# Recognizing a bacterial thioredoxin with a helical minibinder

The surface covered by this binder lies around the redox-active cysteine motif of a bacterial thioredoxin. It combines the start of a helix with several neighboring loops, offering nonpolar side chains, exposed backbone and a few charged groups. The binder is an 87-residue miniprotein that meets it with its second and third helices.

Target sequence: MPFSSISVCPGCGANNRVPAARLADTGRCGACKVPLPPVGEPLNVNQAAFDEIIGAAKVPVLVDFWAEWCGPCRMAAPEVHLLAREVAGQALVLKVDTEAEPRLAARFQVQSIPYFVVFRNGQPALQRAGFTGRAEMRRWLTP

Starting binder sequence: SPDEAFEAEFRLFEVLFEQFRGLMRQGGPDGRRRAGELMEVLLDMMSRLYWYIRIQQKRRPGEEIFNERYNQFRRYIEEIAAFFESQ

In silico complex, binder last:
């Protein structure tokens, strides 16, 4: 049951499994041995993946709680995507669909969306409600 | 009551949205800058109002007012998205 992400090798196109503990690391392709860049996109997670990634992360983790029906979430989504690319190797970005994961949303007392939580060393360090641009979110992820 | 507070904030949102429309029509660097600032306020208000609407749609599915408010916000978000893309 351990979480893994699939990273496509930039050199040869092979799929590479990346475990939760290595999402922010530069890896190596199993087929052609070229470096695999850190994960640079938001990861959609269920509760099990969320807990595993938060527990394993050695970098800050931004969590975006969202839902398909949410107009402001639609405006935030491109910003979150670009942020994940820009902070690859230095932070992780997760997305939690509050319709699919209502218990996880309740655990963090989500009462409006988009809702953002930043984790440091497995603990919530910052919580913010409402639409927020990429520059502000990047500031949350720096010391 | 919570419904009365919701409707009051919805009416304030509509007033601010009309100001946003006015700034869009004005145009120019000052008009666009002020519209962008107001857009962020409007999106923040929508985050809370959308959540309330969806909760009431689930709790009271026979009350058409919340379906009406949801459809109004979908249209408002399309206007905001068009402005954002034009920047």
């Amino acid at each position: 049951m351990p979480f893994s992400s699939i990273s496509v090798c930039p050199g040869c196109g092979a799929n590479n499994r990346v475990p939760a503990a290595r999402l922010a690391d530069t890896g190596r392709c199993g087929a052609c041995k070229v470096p695999l860049p850190p994960v640079g996109e938001p990861l959609n997670v269920n509760q099990a993946a969320f807990d595993e990634i938060i527990g394993a992360a050695k970098v800050p983790v931004l969590v975006d709680f969202w839902a398909e029906w949410c107009g402001p979430c639609r405006m935030a989504a491109p910003e979150v995507h670009l942020l994940a690319r820009e902070v690859a190797g230095q932070a992780l970005v997760l997305k939690v669909d509050t319709e699919a994961e209502p218990r996880l949303a309740a655990r963090f007392q989500v009462q409006s969306i988009p809702y953002f939580v930043v984790f440091r060393n497995g603990q919530p360090a910052l919580q913010r409600a409402g639409f927020t641009g990429r520059a502000e979110m990047r500031r949350w992820l720096t010391p | 009551s919570p419904d009365e507070a919701f409707e009051a904030e919805f009416r304030l949102f509509e007033v601010l949205f009309e100001q946003f429309r006015g700034l869009m029509r004005q145009g120019g660097p000052d008009g666009r800058r002020r519209a962008g600032e107001l857009m962020e306020v409007l999106l923040d208000m929508m985050s809370r109002l959308y959540w309330y609407i969806r909760i009431q749609q689930k709790r009271r599915p026979g009350e058409e007012i919340f379906n009406e408010r949801y459809n109004q916000f979908r249209r408002y978000i399309e206007e905001i998205a068009a402005f954002f893309e034009s920047q």

All structures and effects described here come from a structure prediction model, and real binding may differ. Each design makes one swap in the current lead, the best design so far, which at first is the starting sequence.

## 1. Lys58 to Tyr

The swap replaces Lys58, on the binder's second helix, which forms a salt bridge with target Glu99. The design is predicted to bind far more weakly, and the starting sequence remains the current lead. The model finds no reliable placement for this variant, so its contacts cannot be read. Losing the charge pair and adding a bulky ring are both plausible causes.

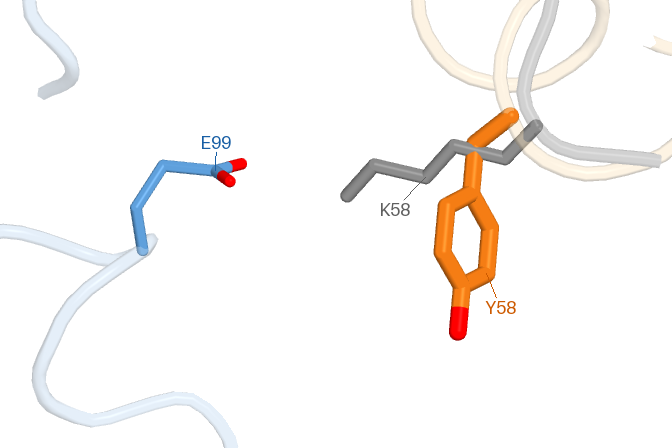
Lys58 to Tyr near target Glu99, overlaid on the earlier pose, with the old side chain gray, the new one orange and target residues blue. In every panel, a dashed line is a polar contact in that particular model; only those that persist from model to model count as bonds in the text.

## 2. Leu43 to Ile

Binder Leu43, also on the second helix, rests against target Pro72, Met75 and Phe131. With isoleucine, the design is a far poorer predicted binder, so leucine stays. The resulting pose is too uncertain to interpret. Since the two residues are isomers, shape is the likely issue: isoleucine branches closer to the backbone.

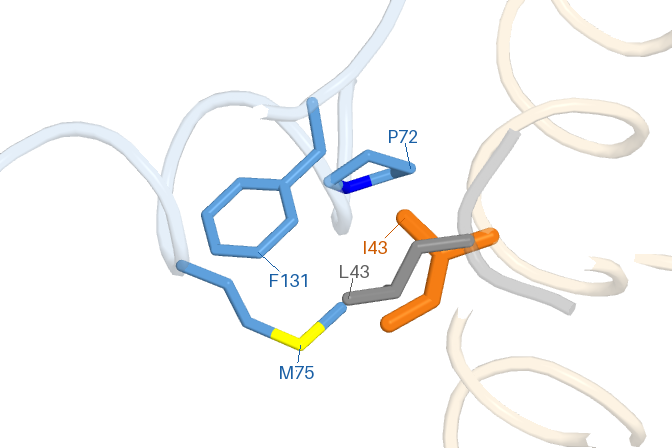
Leu43 to Ile, with target Pro72, Met75 and Phe131.

## 3. Phe84 to Tyr

On the binder's third helix, Phe84 touches target Met75, and the swap adds a hydroxyl to its ring. This design is predicted to bind far more tightly and becomes the current lead. Tyr84 keeps the Met75 contact, reaches target Glu79 and Phe131, and hydrogen bonds to Glu79. The gain probably comes from pairing broader packing with a polar bond that phenylalanine cannot make.

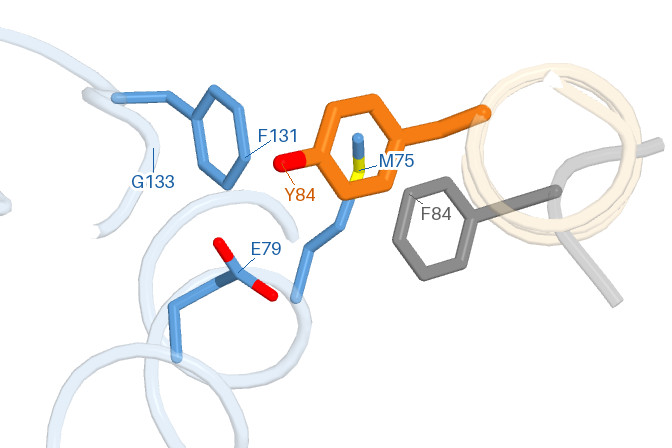
Phe84 to Tyr, with target Met75, Glu79, Phe131 and Gly133.

## 4. Arg48 to Lys

Binder Arg48 only grazes target Ser112. Predicted binding is about the same with lysine, and the swap is not kept. Lys48 makes the same glancing contact, which suggests that either positive side chain will serve. Elsewhere in this model, the binder's Arg74 lies near the like-charged Arg74 of the target.

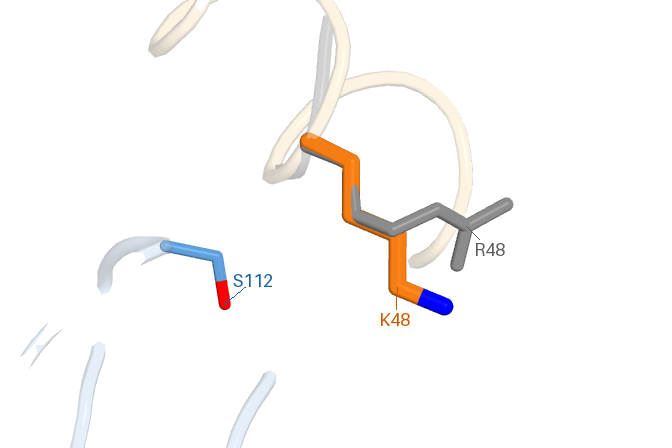
Arg48 to Lys beside target Ser112.

## 5. Ile77 to Phe

In the current lead, Ile77 of the third helix lies against target Gly71 and Pro72. Phenylalanine makes the design a poorer predicted binder and is set aside.

The ring keeps those contacts and adds target Met75, while binder Ser47 gains a backbone hydrogen bond with target Ile113 and binder Arg48 settles against target Ser112. However, binder Tyr50 and Ile80 lose touch with target Cys70 and Met75, respectively, and binder Trp51 loses its hydrogen bond to target Gln111. The larger side chain seems to fit only by shifting the rest of the interface.

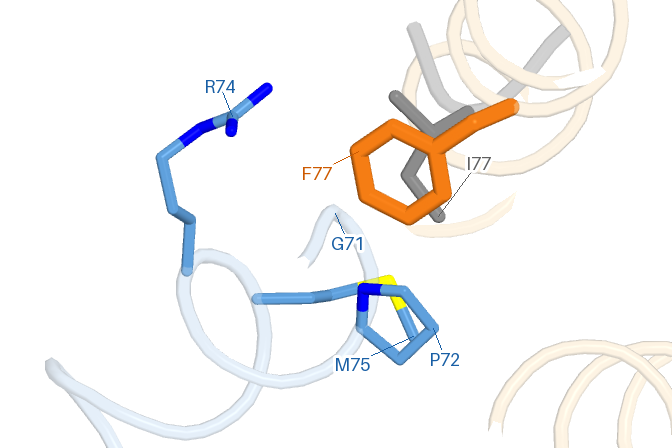
Ile77 to Phe, with target Gly71, Pro72, Arg74 and Met75.

## 6. Arg54 to Lys

Binder Arg54 lies against target Trp69 and forms a salt bridge with target Glu99. The swap leaves predicted binding essentially unchanged, and the current lead stands. Lys54 still meets Trp69 but no longer bridges to Glu99. That bridge appears dispensable, perhaps because binder Lys58 already pairs with the same glutamate.

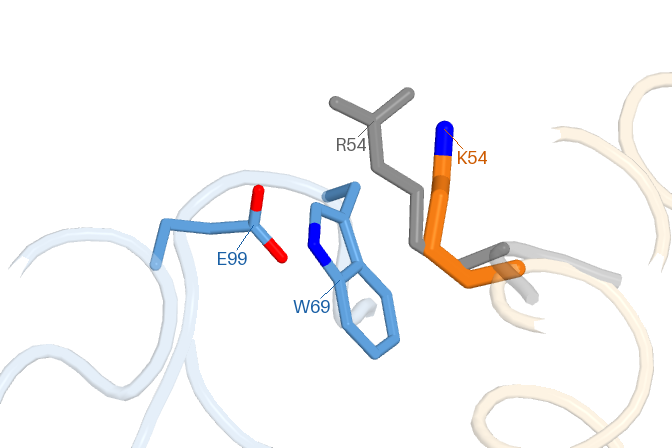
Arg54 to Lys, with target Trp69 and Glu99.

## 7. Ile77 to Tyr

Tyrosine now takes the place of binder Ile77, which contacts target Gly71 and Pro72. The result is predicted to bind far more weakly, and isoleucine is retained. Tyr77 touches target Gly71 and Met75 but leaves Pro72. Binder Ile80 and Ala81 both part from Met75, and binder Tyr50 from target Cys70. Taken with the phenylalanine result, this suggests that an aromatic ring is too bulky here.

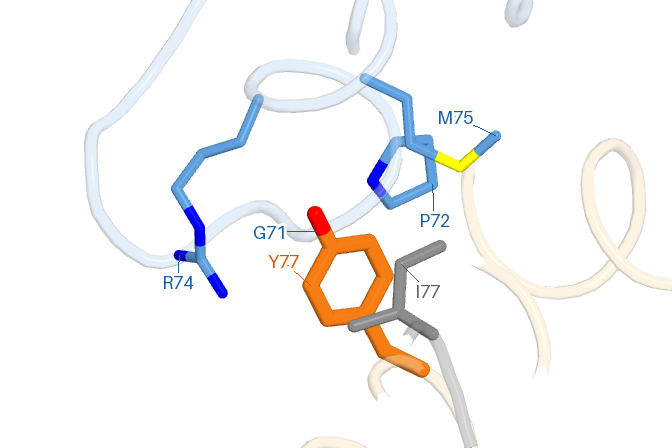
Ile77 to Tyr, with target Gly71, Pro72, Arg74 and Met75.

## 8. Tyr84 to Val

Binder Tyr84 spans target Met75, Glu79 and Phe131 and hydrogen bonds to the glutamate. Valine yields a far poorer predicted binder, so tyrosine stays. Val84 reaches only Met75. New contacts from binder Glu40 and Ser47 to target Phe131 evidently do not compensate. Like phenylalanine, valine fails to engage Glu79, which points to the value of tyrosine's reach and hydroxyl.

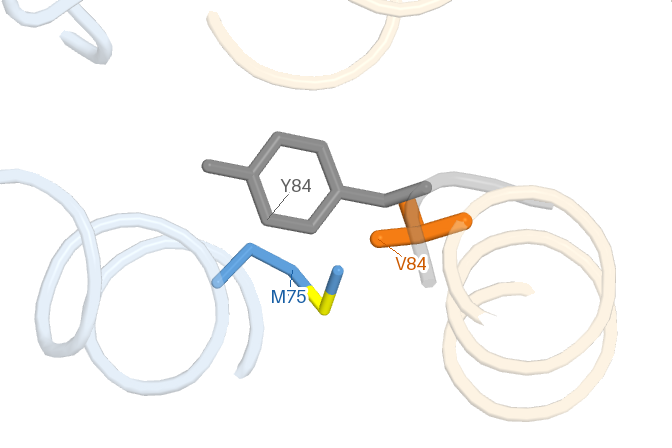
Tyr84 to Val beside target Met75, with the old binder overlaid on the new pose.

## 9. Trp51 to His

Binder Trp51 contacts target Trp69 and the loop from Val110 to Ile113, and hydrogen bonds to the backbone of Gln111. With histidine, the design is predicted to bind more weakly and is dropped. His51 merely brushes Trp69 and Gln111, and binder Tyr50 loses contact with target Cys70. The smaller ring probably cannot cover the surface that the indole does.

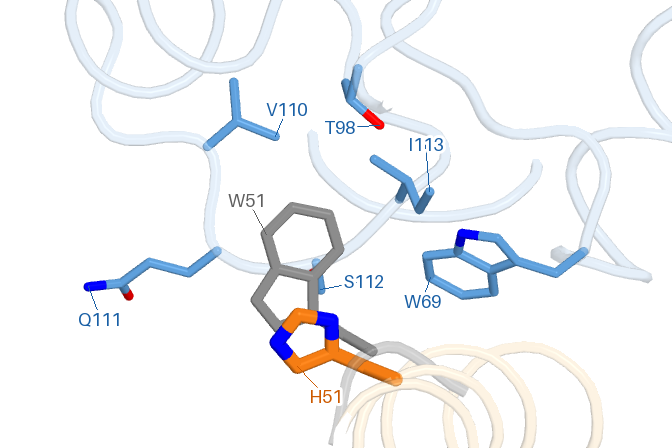
Trp51 to His, with target Trp69, Thr98 and the loop from Val110 to Ile113.

## 10. Leu49 to Met

Leu49 belongs to the binder's second helix but has no lasting contact with the target. The methionine design is about as good a predicted binder as the current lead, which it does not replace. Met49 also stays off the target, as fits a conservative exchange outside the interface.

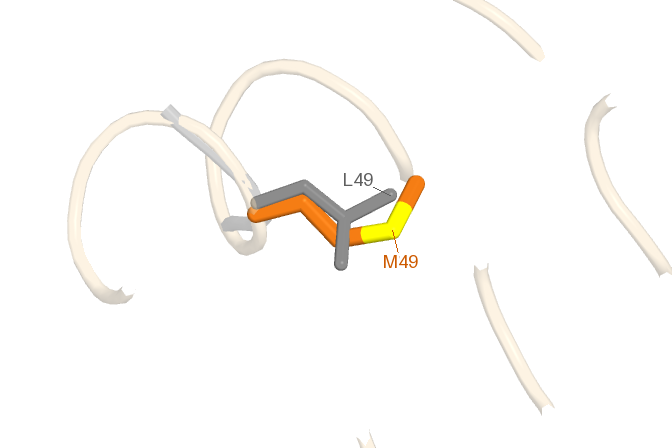
Leu49 to Met, with no target residue near enough to be drawn.

## 11. Met46 to Val

Binder Met46 leans on target Pro72. Shortening it to valine gives a design predicted to bind far more weakly, and methionine is kept. Val46 still touches Pro72, but binder Tyr50, Ile80 and Tyr84 lose their packing against target Gly71, Met75 and Glu79, respectively. The long, flexible methionine may help both helices seat in a way that a short, branched residue cannot.

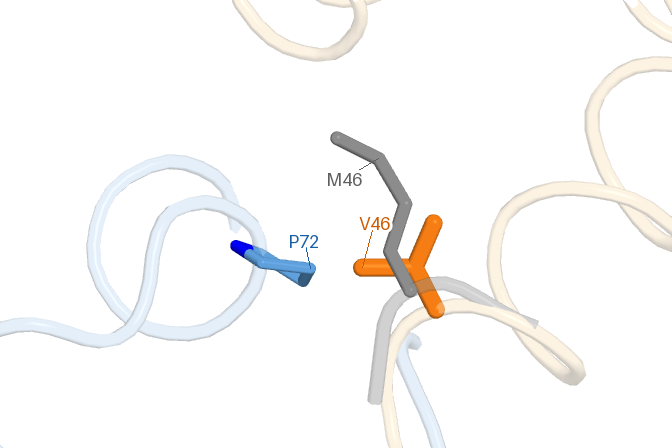
Met46 to Val beside target Pro72.

## 12. Ser47 to Leu

In the current lead, binder Ser47 is in light contact with target Pro72, Ser112, Ile113, Pro114 and Gly130. The leucine design is a far poorer predicted binder and goes no further. No dependable bound arrangement emerges for it. Serine's close surroundings suggest that there is little room for a larger side chain.

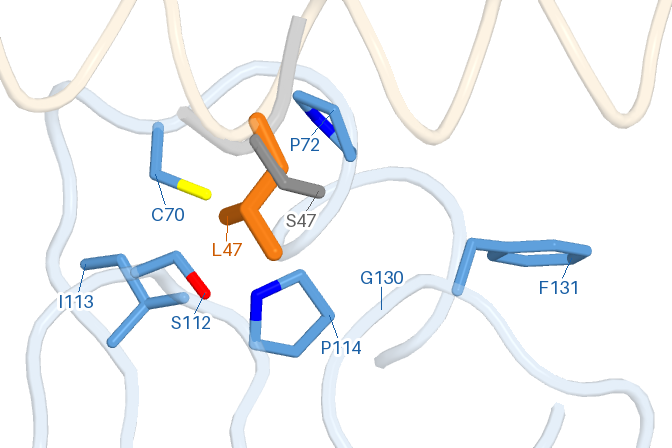
Ser47 to Leu, overlaid on the earlier pose, among target residues including Pro72, Ser112, Ile113, Pro114 and Gly130.

## 13. Arg54 to Phe

This swap puts an uncharged ring in place of binder Arg54, which contacts target Trp69 and pairs with target Glu99. The design is predicted to bind more weakly, so arginine remains. Phe54 rests against both residues, but binder Lys58 loses its salt bridge to Glu99, and binder Trp51 its hydrogen bond to target Gln111. Unlike lysine at this position, phenylalanine leaves Glu99 without a charged partner, which may explain the difference.

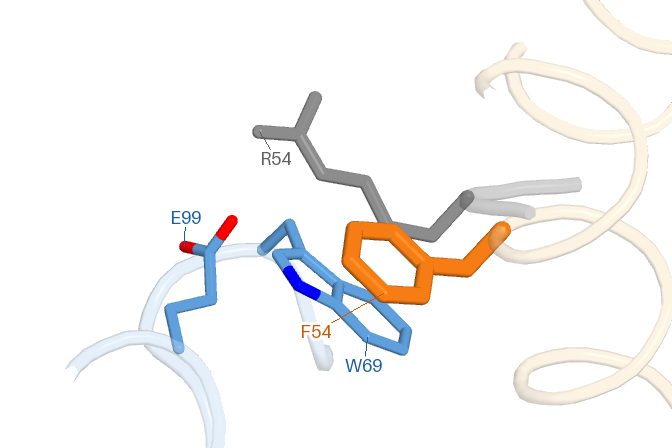
Arg54 to Phe, with target Trp69 and Glu99.

## 14. Leu43 to Ala

Alanine trims binder Leu43, the neighbor of target Pro72, Met75 and Phe131, to a methyl group. A far poorer predicted binder results, and the current lead is unchanged. The model cannot place this variant with confidence. Alanine presumably leaves the nonpolar patch uncovered, and together with the isoleucine result this implies that both volume and shape matter.

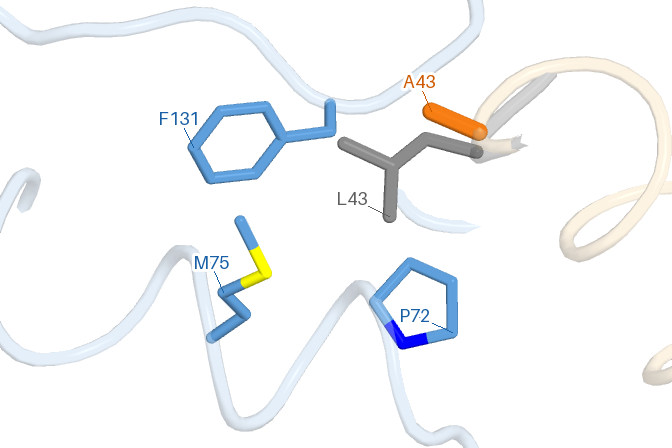
Leu43 to Ala, overlaid on the earlier pose, with target Pro72, Met75 and Phe131.

## 15. Glu40 to Gln

Glu40, on the binder's second helix, makes no persistent contact with the target. With glutamine, the design is predicted to bind more tightly and becomes the current lead, carrying Tyr84 with it. Gln40 hydrogen bonds to the backbone of target Phe131. The neutral amide can donate as well as accept hydrogen bonds, which probably suits this loop better than a carboxylate does.

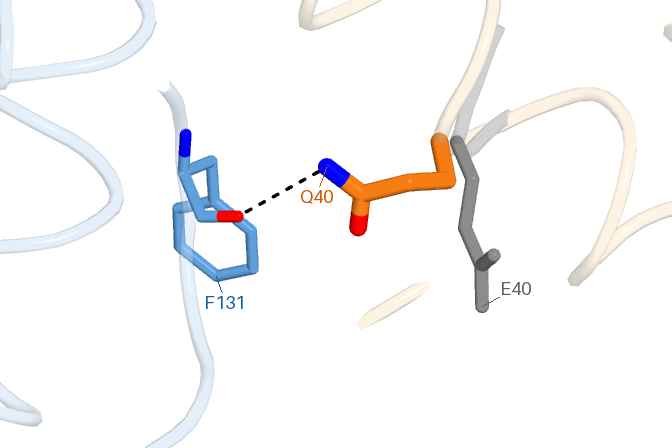
Glu40 to Gln beside target Phe131.

## 16. Arg74 to Glu

The swap reverses the charge of binder Arg74, a third-helix residue with no stable target contact. The design is a better predicted binder and takes over as the current lead. Binder Glu74 forms a salt bridge with the target's Arg74, and binder Tyr70 gains a hydrogen bond to the backbone of target Trp69. The likely benefit is that a possible repulsion between arginines becomes an attraction.

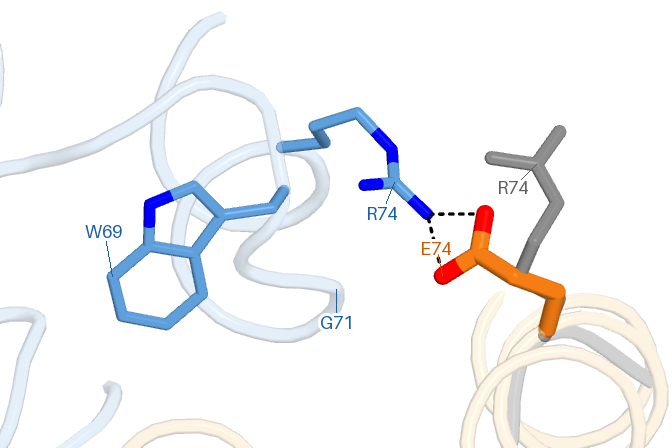
Binder Arg74 to Glu, with target Trp69, Gly71 and Arg74.

## 17. Tyr52 to Phe

Phenylalanine removes the hydroxyl from binder Tyr52, which has no regular contact with the target. Predicted binding hardly changes, and tyrosine is retained. Phe52 does not engage the target either, so the hydroxyl seems to matter little for recognition.

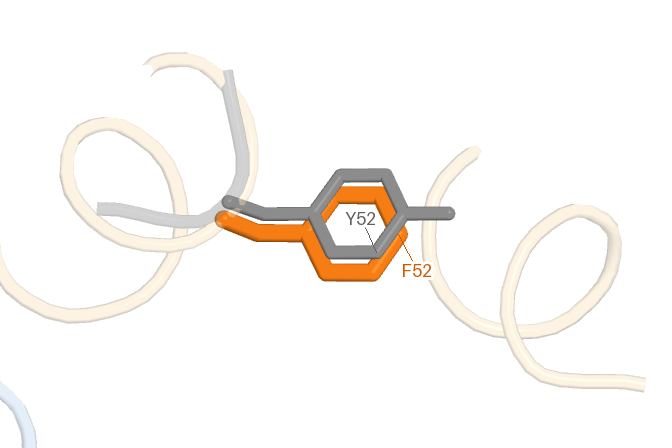
Tyr52 to Phe, with no target residue close enough to show.

## The resulting binder

The best design overall is design 16, which combines Phe84 to Tyr, Glu40 to Gln and Arg74 to Glu. It is predicted to bind far more tightly than the starting sequence, and its interface is modelled with confidence.

Final binder sequence: SPDEAFEAEFRLFEVLFEQFRGLMRQGGPDGRRRAGELMQVLLDMMSRLYWYIRIQQKRRPGEEIFNERYNQFERYIEEIAAFYESQ

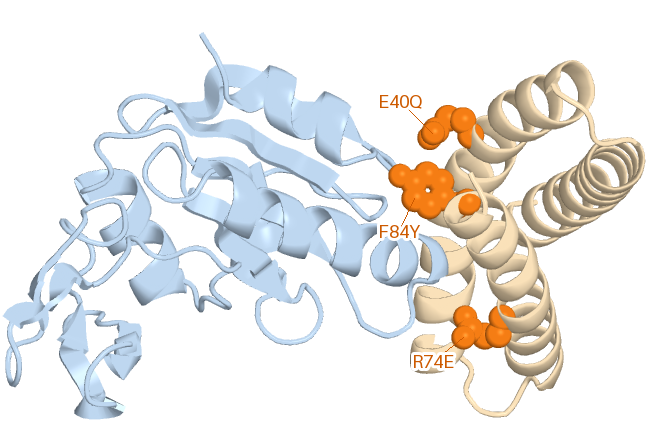
The whole final complex, with the target pale blue, the binder pale orange and the side chains that differ from the start as orange spheres.

## What this surface asks of a binder

The predictions favor a closely fitted nonpolar center over target Pro72 and Met75, built from the binder's Leu43, Met46 and Ile77. Nearby, they favor a small serine at binder position 47 and a broad tryptophan at 51, which in the final model hydrogen bond to the backbone of target Ile113 and Gln111. Binder Tyr50 and Tyr70 also lie against target Trp69, although no swap tests them.

Around that center, the predictions reward matched polar groups: Tyr84 for target Glu79, Gln40 for the backbone of target Phe131, Glu74 for target Arg74, and Lys58 for target Glu99. Binder position 54 accepts arginine or lysine, and conservative swaps at 48, 49 and 52 make little difference.

The predictions disfavor aromatic rings at binder positions 54, 58 and 77, added bulk at 47, smaller side chains at 43, 46, 51 and 84, and even a change of branching at 43.